# Fitting a helical minibinder to a Sphingomonas receiver domain

The surface covered by the binder was a largely hydrophobic patch, formed by a helix and neighbouring loops and edged with acidic side chains. It belonged to a response regulator receiver domain-containing protein from Sphingomonas. All structures and binding outcomes came from computer prediction, not from experiment.

Target: MADTAAFILLVEDDPDISAITTIALHLDPGFTVTSMRTATDALQHLRLCPRPDLILVDNNLPDMEGVSLVNAIAALLEEPPPIAFITAAHRAADRQRFEAAGAAGVIAKPFDPIGLAAEVRALLSRAGAVHADRSTR

Starting binder: MDKEDEKLKERLEKLLEKIKELIEKFKKDKKNKEDKEEILRYLYELWEIVSKLPEYRDEYRKFLDDFIDAYIKD

Modelled complex:
């Protein structure tokens, strides 16, 4: 029972990396992945569609920084899903910025494509333990 | 001709041949997890090379789309 269904929203502007990341995530058969190429498209998706279980964000998006997107999501949604960064910016100062913005985790680029799904599942489990006590919906 | 570009092109050609073989094998047995993982490793390495050799991006995209069709389209 390790493949509980989960909806992942991926925000990544490079279509080739987005496709590779999606394939890597689908090594976990419980994941459903939707991808958006800009922060604007991601916000519109969140306004119109059911909330994902996790949002994966590249900090370097063409229309805003990923940190700014996290803040915009918090302003849009009363209970935003956990948000993790996928980023080449992995120095201590960068991690502190992402943590201060409320990131649930940081995944370094280049990532291990075989291990990515397990890493994301672990993030969901940690965030889900906090939320599972509150709601069943 | 840049020696680094020659080395990258040689690696690219080897990877393309290998990934073509793996995709064909995958199409015959889509349940093989180890083939999926091996293809994914090669796709990631190939993308890193293609990012440095832009004339190969169209060819890379065709392989990626072909694999996505075989892997995800069910």
């Amino acid at each position: 029972m390790a493949d509980t269904a989960a909806f992942i929203l991926l925000v990544e502007d490079d279509p080739d990396i987005s496709a590779i990341t999606t394939i890597a995530l689908h090594l976990d058969p419980g994941f459903t992945v939707t991808s958006m190429r800009t922060a604007t498209d991601a916000l519109q998706h969140l306004r119109l569609c059911p909330r994902p279980d996790l949002i994966l964000v590249d900090n370097n998006l063409p229309d805003m920084e990923g940190v700014s997107l996290v803040n915009a999501i918090a302003a849009l949604l009363e209970e935003p899903p956990p948000i993790a960064f996928i980023t080449a910016a992995h120095r201590a100062a960068d991690r502190q910025r992402f943590e201060a913005a409320g990131a649930a985790g940081v995944i370094a680029k280049p990532f291990d494509p075989i291990g990515l799904a397990a890493e994301v599942r672990a993030l969901l489990s940690r965030a889900g333990a906090v939320h599972a006590d509150r709601s069943t919906r | 001709m840049d020696k680094e570009d020659e080395k990258l092109k040689e690696r690219l050609e080897k990877l393309l041949e290998k990934i073509k073989e793996l995709i064909e094998k995958f199409k015959k047995d889509k349940k093989n997890k180890e083939d999926k993982e091996e293809i994914l490793r090669y796709l990631y390495e190939l993308w890193e090379i293609v990012s440095k050799l832009p004339e190969y991006r169209d060819e890379y995209r065709k392989f990626l789309d072909d694999f996505i069709d075989a892997y995800i389209k069910d």

The 74-residue binder met this surface with its second and third helices. Each variant was made from, and compared with, the incumbent, the best design up to that point. Target residues are labelled as such; all others are the binder's.

## 1. Glu37Gln + Leu43His + Leu64Met

Glu37 lay against target Leu27 and Ile114, Leu43 grazed target Ile20 and Ile23, and Leu64 touched target Asp16 and Ala19. With these changes, predicted binding weakened. No reliable pose emerged; polar histidine may have suited the isoleucines poorly.

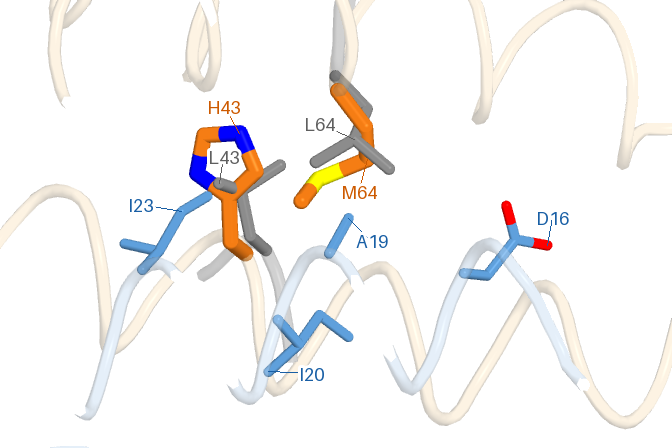
Leu64Met and Leu43His near target Asp16, Ala19, Ile20 and Ile23, with old side chains gray, new ones orange and target residues blue. Dashes in these pictures mark polar contacts in a single prediction; the text goes by what most predictions agree on, which may be fewer bonds.

## 2. Leu43Pro

Leu43, in helix 2, only brushed target Ile20 and Ile23. Seemingly, the variant's predicted affinity was lower, and its placement was uncertain. Proline lacks a backbone amide hydrogen and probably disturbed the helix.

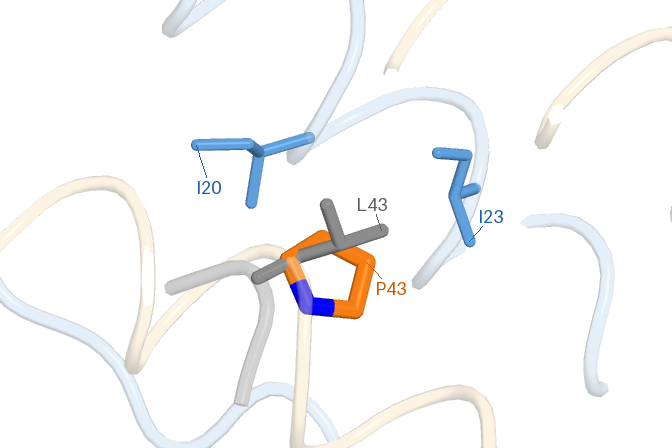
Leu43Pro beside target Ile20 and Ile23.

## 3. Lys36Glu + Leu40Tyr + Ile72Ala

Lys36 grazed target Leu27, and Ile72 had no steady contact. Leu40 nestled among target Ile23, Ala24, Leu27, Pro113 and Ile114. Checked in silico, this looked like a downgrade. The model found no dependable pose, perhaps because tyrosine crowded the leucine's site.

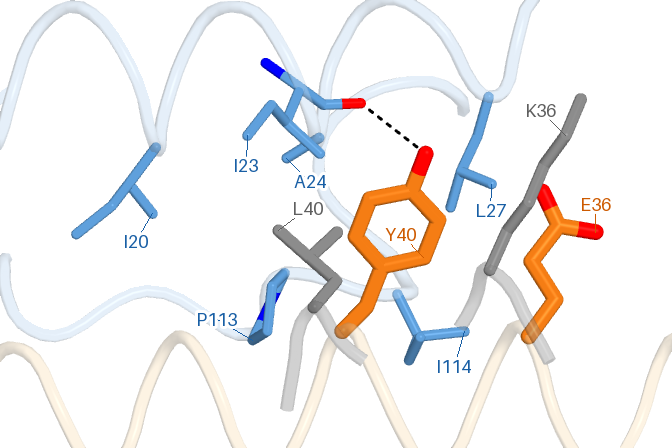
Leu40Tyr and Lys36Glu near target Ile23, Ala24, Leu27 and Ile114.

## 4. Glu37Lys + Trp47Tyr

Glu37 touched target Leu27 and Ile114, while Trp47 covered target Asp16, Ile17 and Ile20. When both changes were introduced, predicted binding improved, giving a new incumbent.

Lys37 rested on target Ile114. Tyr47 preserved the tryptophan's contacts and also hydrogen-bonded to target Asp14. A ring tipped with a hydroxyl plausibly suited this border between hydrophobic and acidic surface, although Lys37 may have contributed.

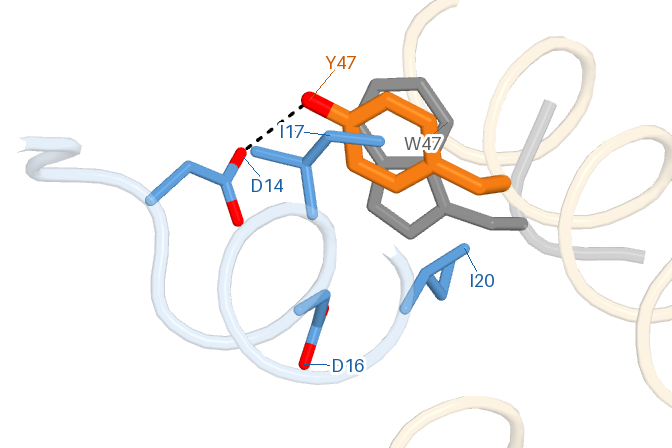
Trp47Tyr beside target Asp14, Asp16, Ile17 and Ile20.

## 5. Leu40Glu + Leu64His + Tyr71Met

Leu40 occupied its hydrophobic site, Leu64 touched target Asp16 and Ala19, and Tyr71 leaned on target Ile23. The computed affinity was far below the incumbent's. No convincing complex formed, possibly because burying a carboxylate at position 40 was costly.

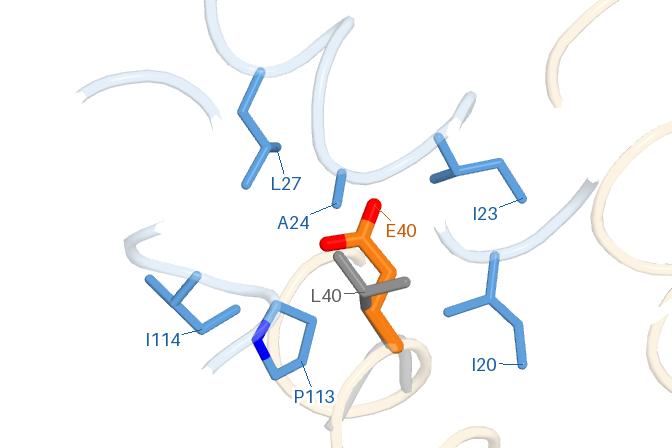
Leu40Glu, laid onto the earlier design's pose, near target Ile23, Ala24, Pro113 and Ile114.

## 6. Tyr44Leu + Glu48Asp + Arg61Leu

Tyr44 spanned target Ile17, Ile20, Pro110, Phe111 and Pro113, hydrogen-bonding to the backbone of target Phe111. Glu48 skimmed target Pro110, and Arg61 formed a salt bridge with target Asp16. In silico, this looked like a large downgrade. The pose was unresolved, and the leucines could have supplied neither the hydrogen bond nor the salt bridge.

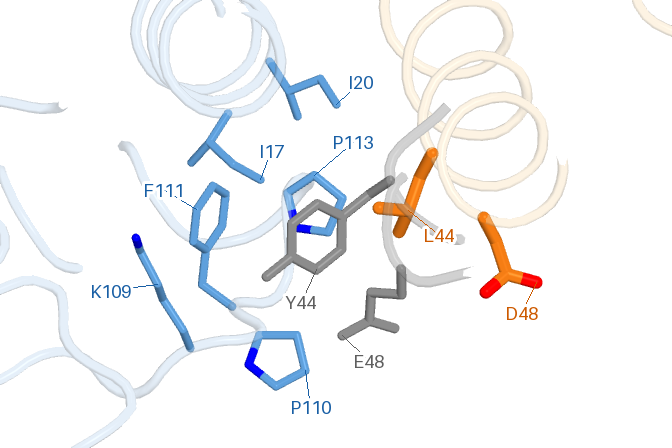
Tyr44Leu and Glu48Asp near target Ile17, Ile20, Pro110 and Phe111.

## 7. Lys37Gln + Leu40Asp + Arg57Met

Lys37 touched target Ile114, Leu40 sat in the hydrophobic patch, and Arg57 formed salt bridges with target Asp14 and Asp16. These changes greatly weakened predicted binding, leaving no trustworthy pose. Charge among nonpolar residues and the loss of ion pairs were both plausible causes.

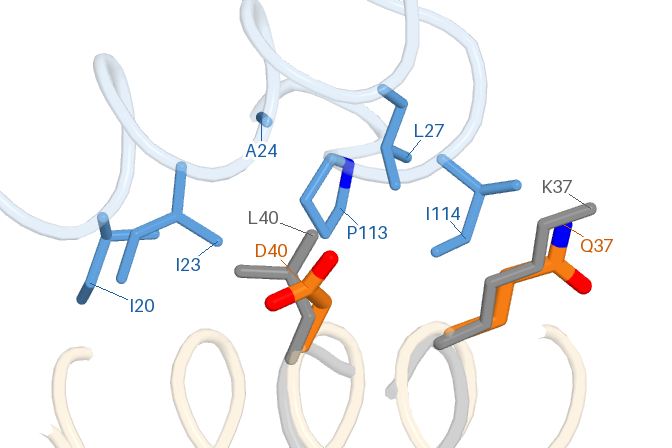
Leu40Asp and Lys37Gln, laid onto the earlier design's pose, near target Ile23, Leu27 and Ile114.

## 8. Leu40Val

Leu40 contacted target Ile23, Ala24, Pro113 and Ile114. The variant's affinity appeared lower in the model, and its position was uncertain. Hydrophobicity alone seemed insufficient: valine is shorter than leucine and less comfortable in a helix.

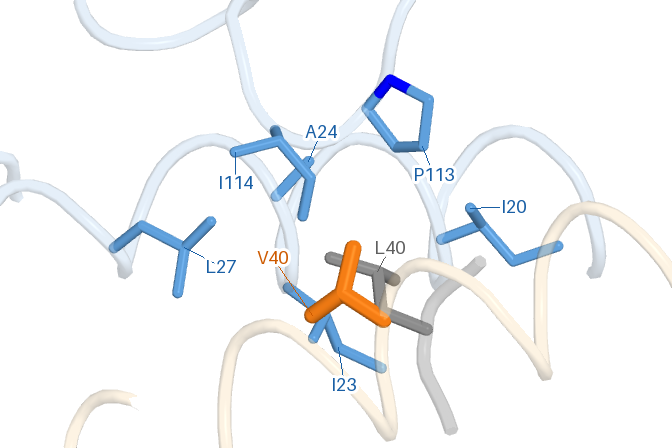
Leu40Val among target Ile23, Ala24, Pro113 and Ile114.

## 9. Arg41Val + Tyr60Phe + Ile68Val

Arg41 lay on target Ile114 and Tyr60 on target Asp16, while Ile68 grazed target Ala19 and Ile23. Computationally, this looked like an upgrade, and it became the incumbent.

The new residues kept the same partners, and Arg61 gained contact with target Pro15. Valine may have matched target Ile114 better than charged arginine, but no change was isolated.

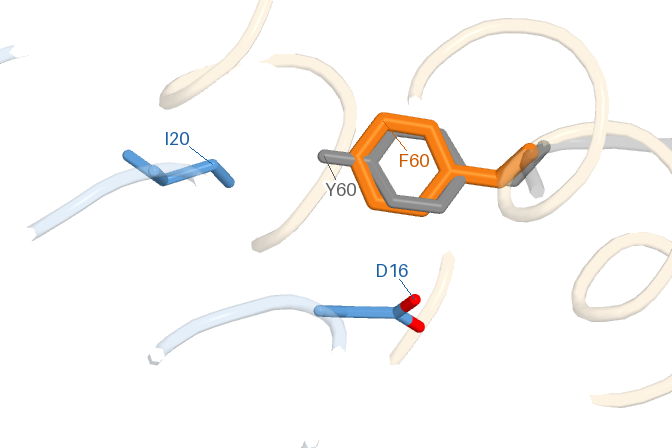
Tyr60Phe beside target Asp16 and Ile20.

## 10. Lys37Arg + Tyr44Ile + Val68Leu

Lys37 touched target Leu27 and Ile114, Tyr44 linked the target's helix and loop, and Val68 brushed target Ala19 and Ile23. With these changes, predicted binding weakened sharply. No reliable pose remained; isoleucine, like leucine earlier, lacked tyrosine's reach and hydroxyl, a likely liability.

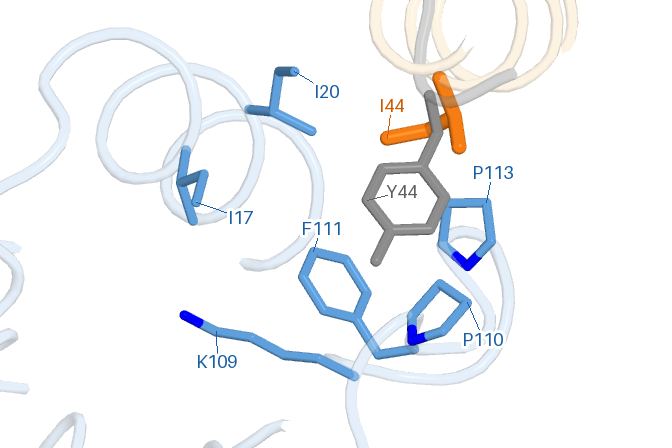
Tyr44Ile near target Ile17, Ile20, Pro110, Phe111 and Pro113.

## 11. Lys18Met + Glu55Gln + Asp66Glu

Neither Lys18, in helix 1, nor Glu55 and Asp66, in helix 3, steadily touched the target. Seemingly, predicted affinity was about the same, so the incumbent stayed. The replacements also lay off the interface, although Tyr47 gained packing on target Asp14 and Arg61 lost it on target Pro15.

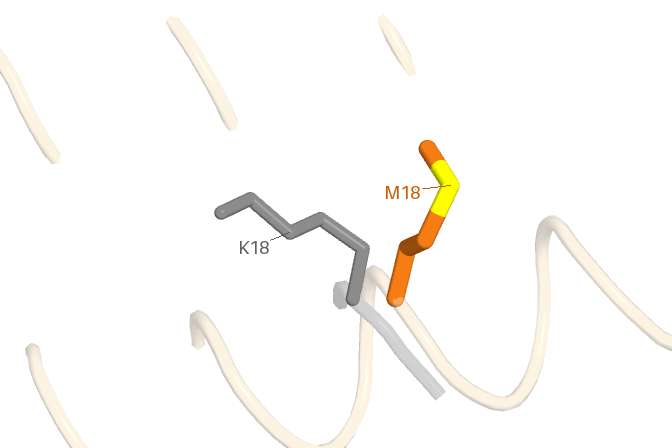
Lys18Met, with no target residue close enough to draw.

## 12. Lys37Tyr + Val41Ile + Phe67Met

Lys37 met target Leu27 and Ile114, Val41 shared the latter, and Phe67 rested on target Ile23. Checked in silico, this looked like a severe downgrade. The binder could not be placed reliably. Crowding around target Ile114 or loss of the ring at position 67 might have been responsible.

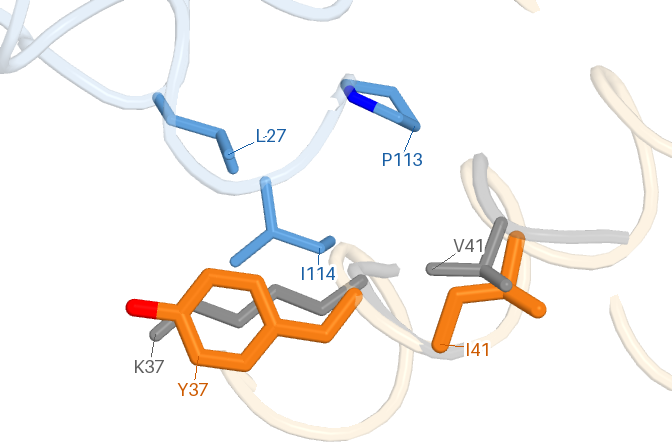
Lys37Tyr and Val41Ile near target Leu27, Pro113 and Ile114.

## 13. Leu40Arg + Tyr44Arg + Phe60His

Leu40 and Tyr44 covered much of the hydrophobic patch, and Phe60 touched target Asp16. When the changes were introduced, predicted binding fell steeply. The model settled on no pose, probably because the arginines brought charge onto nonpolar surface.

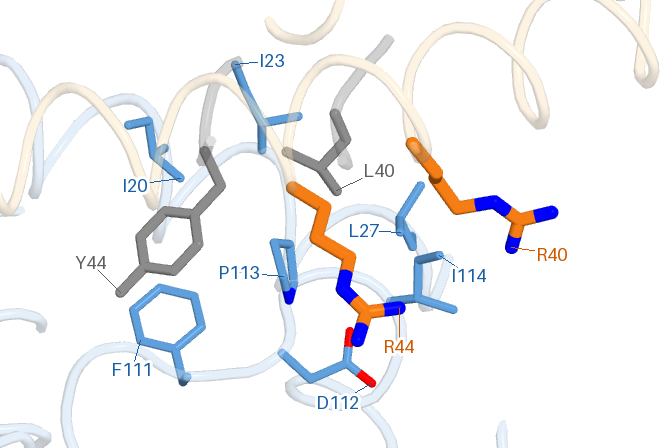
Leu40Arg and Tyr44Arg near target Ile20, Ile23, Phe111 and Pro113.

## 14. Ile39Val + Glu48Met + Tyr71His

Glu48 skimmed target Pro110; Ile39 and, by this stage, Tyr71 had no steady contact. The variant's computed affinity was higher, making it the incumbent.

Met48 packed against target Pro110. His71 touched target Ile23 and hydrogen-bonded to target His26, while Val68 settled onto target Ile23. Val39 stayed off the interface. Better nonpolar packing and the added hydrogen bond could both have helped.

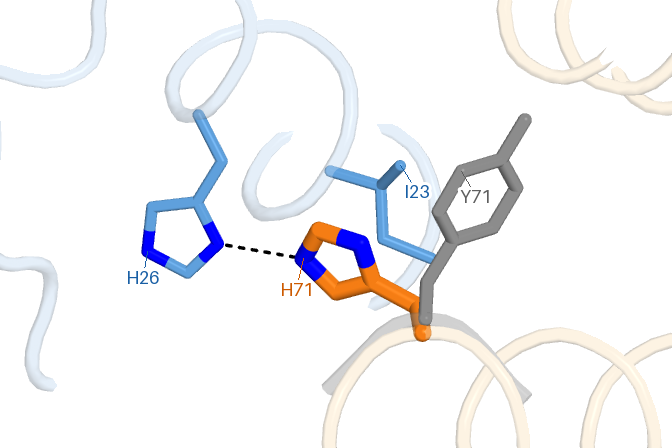
Tyr71His beside target Ile23 and His26.

## 15. Asp69Arg

Asp69, in helix 3, had no lasting target contact. In silico, the change looked like an upgrade and was carried forward. Arg69 made no steady contact either, though Lys36 now reached target Ile23. The charge reversal may have acted indirectly on this acidic target.

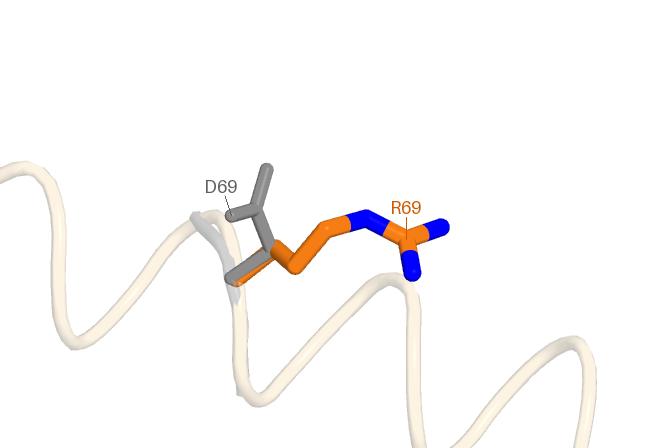
Asp69Arg, with no target residue within drawing range.

## 16. Lys33Phe + Phe60Tyr

Lys33 grazed target Leu27 and Pro29, and Phe60 lay on target Asp16. With both changes, predicted binding weakened. Phe33 packed on target Leu27 and Tyr60 retained target Asp16, so the contacts did not explain the decline.

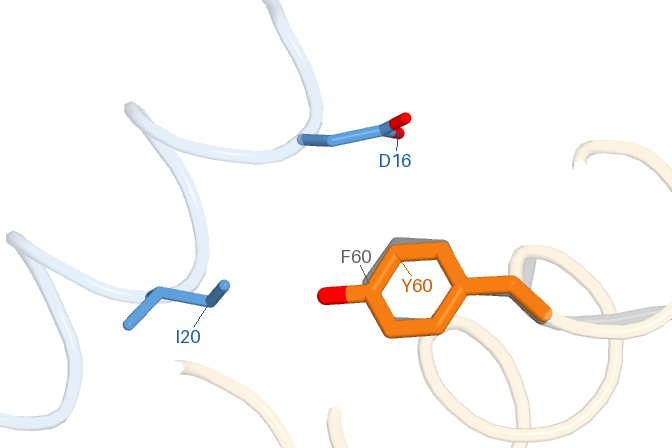
Phe60Tyr beside target Asp16 and Ile20.

## 17. Ile72Asn

Ile72, near the end of helix 3, had no steady target contact. The variant's predicted affinity was higher, and it replaced the incumbent. Asn72 also stayed clear of the target, leaving the gain unexplained by contacts.

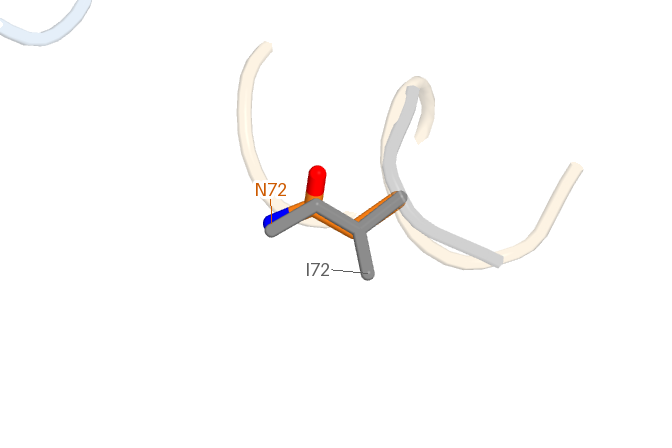
Ile72Asn, with no target residue near enough to show.

## What the predictions favored

Variant 17 was the best overall, with a confidently modelled interface and far better predicted binding than the start. It carried Glu37Lys + Ile39Val + Arg41Val + Trp47Tyr + Glu48Met + Tyr60Phe + Ile68Val + Asp69Arg + Tyr71His + Ile72Asn.

Final binder: MDKEDEKLKERLEKLLEKIKELIEKFKKDKKNKEDKKEVLVYLYELYMIVSKLPEYRDEFRKFLDDFVRAHNKD

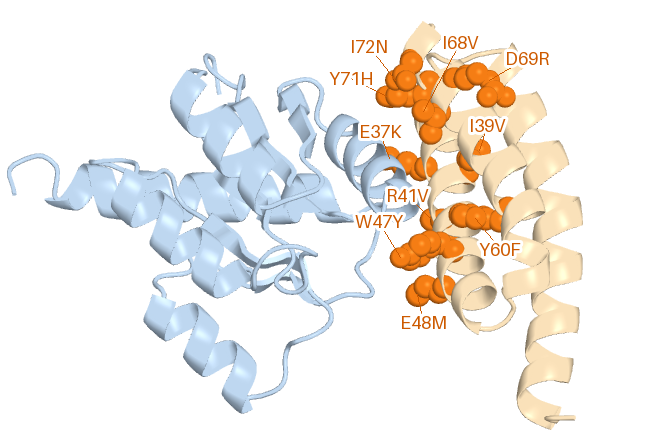
The final complex, with the target pale blue, the binder pale orange and side chains differing from the start as orange spheres.

At the centre, the predictions favored Leu40 against target Ile23, Ala24 and Leu27, and Tyr44 reaching from target Ile17 and Ile20 to the backbone of target Phe111. Every variant replacing either fared worse, although only Leu40Val was tested alone.

Around them, the preferred designs placed nonpolar Val41, Met48, Phe67 and Val68 on target Ile114, Pro110 and Ile23, with Lys36 and Lys37 lying along target Leu27. At the rim they paired Tyr47 with target Asp14 and His71 with target His26 through hydrogen bonds, and held a salt bridge from Arg61 to target Asp16, beside Phe60 and Leu64. Most of these preferences rested on combined changes. Away from the interface, Arg69 and Asn72 each improved predicted binding.

The predictions argued against charged, bulkier or shorter side chains at position 40, loss of the tyrosine at 44, and proline within helix 2.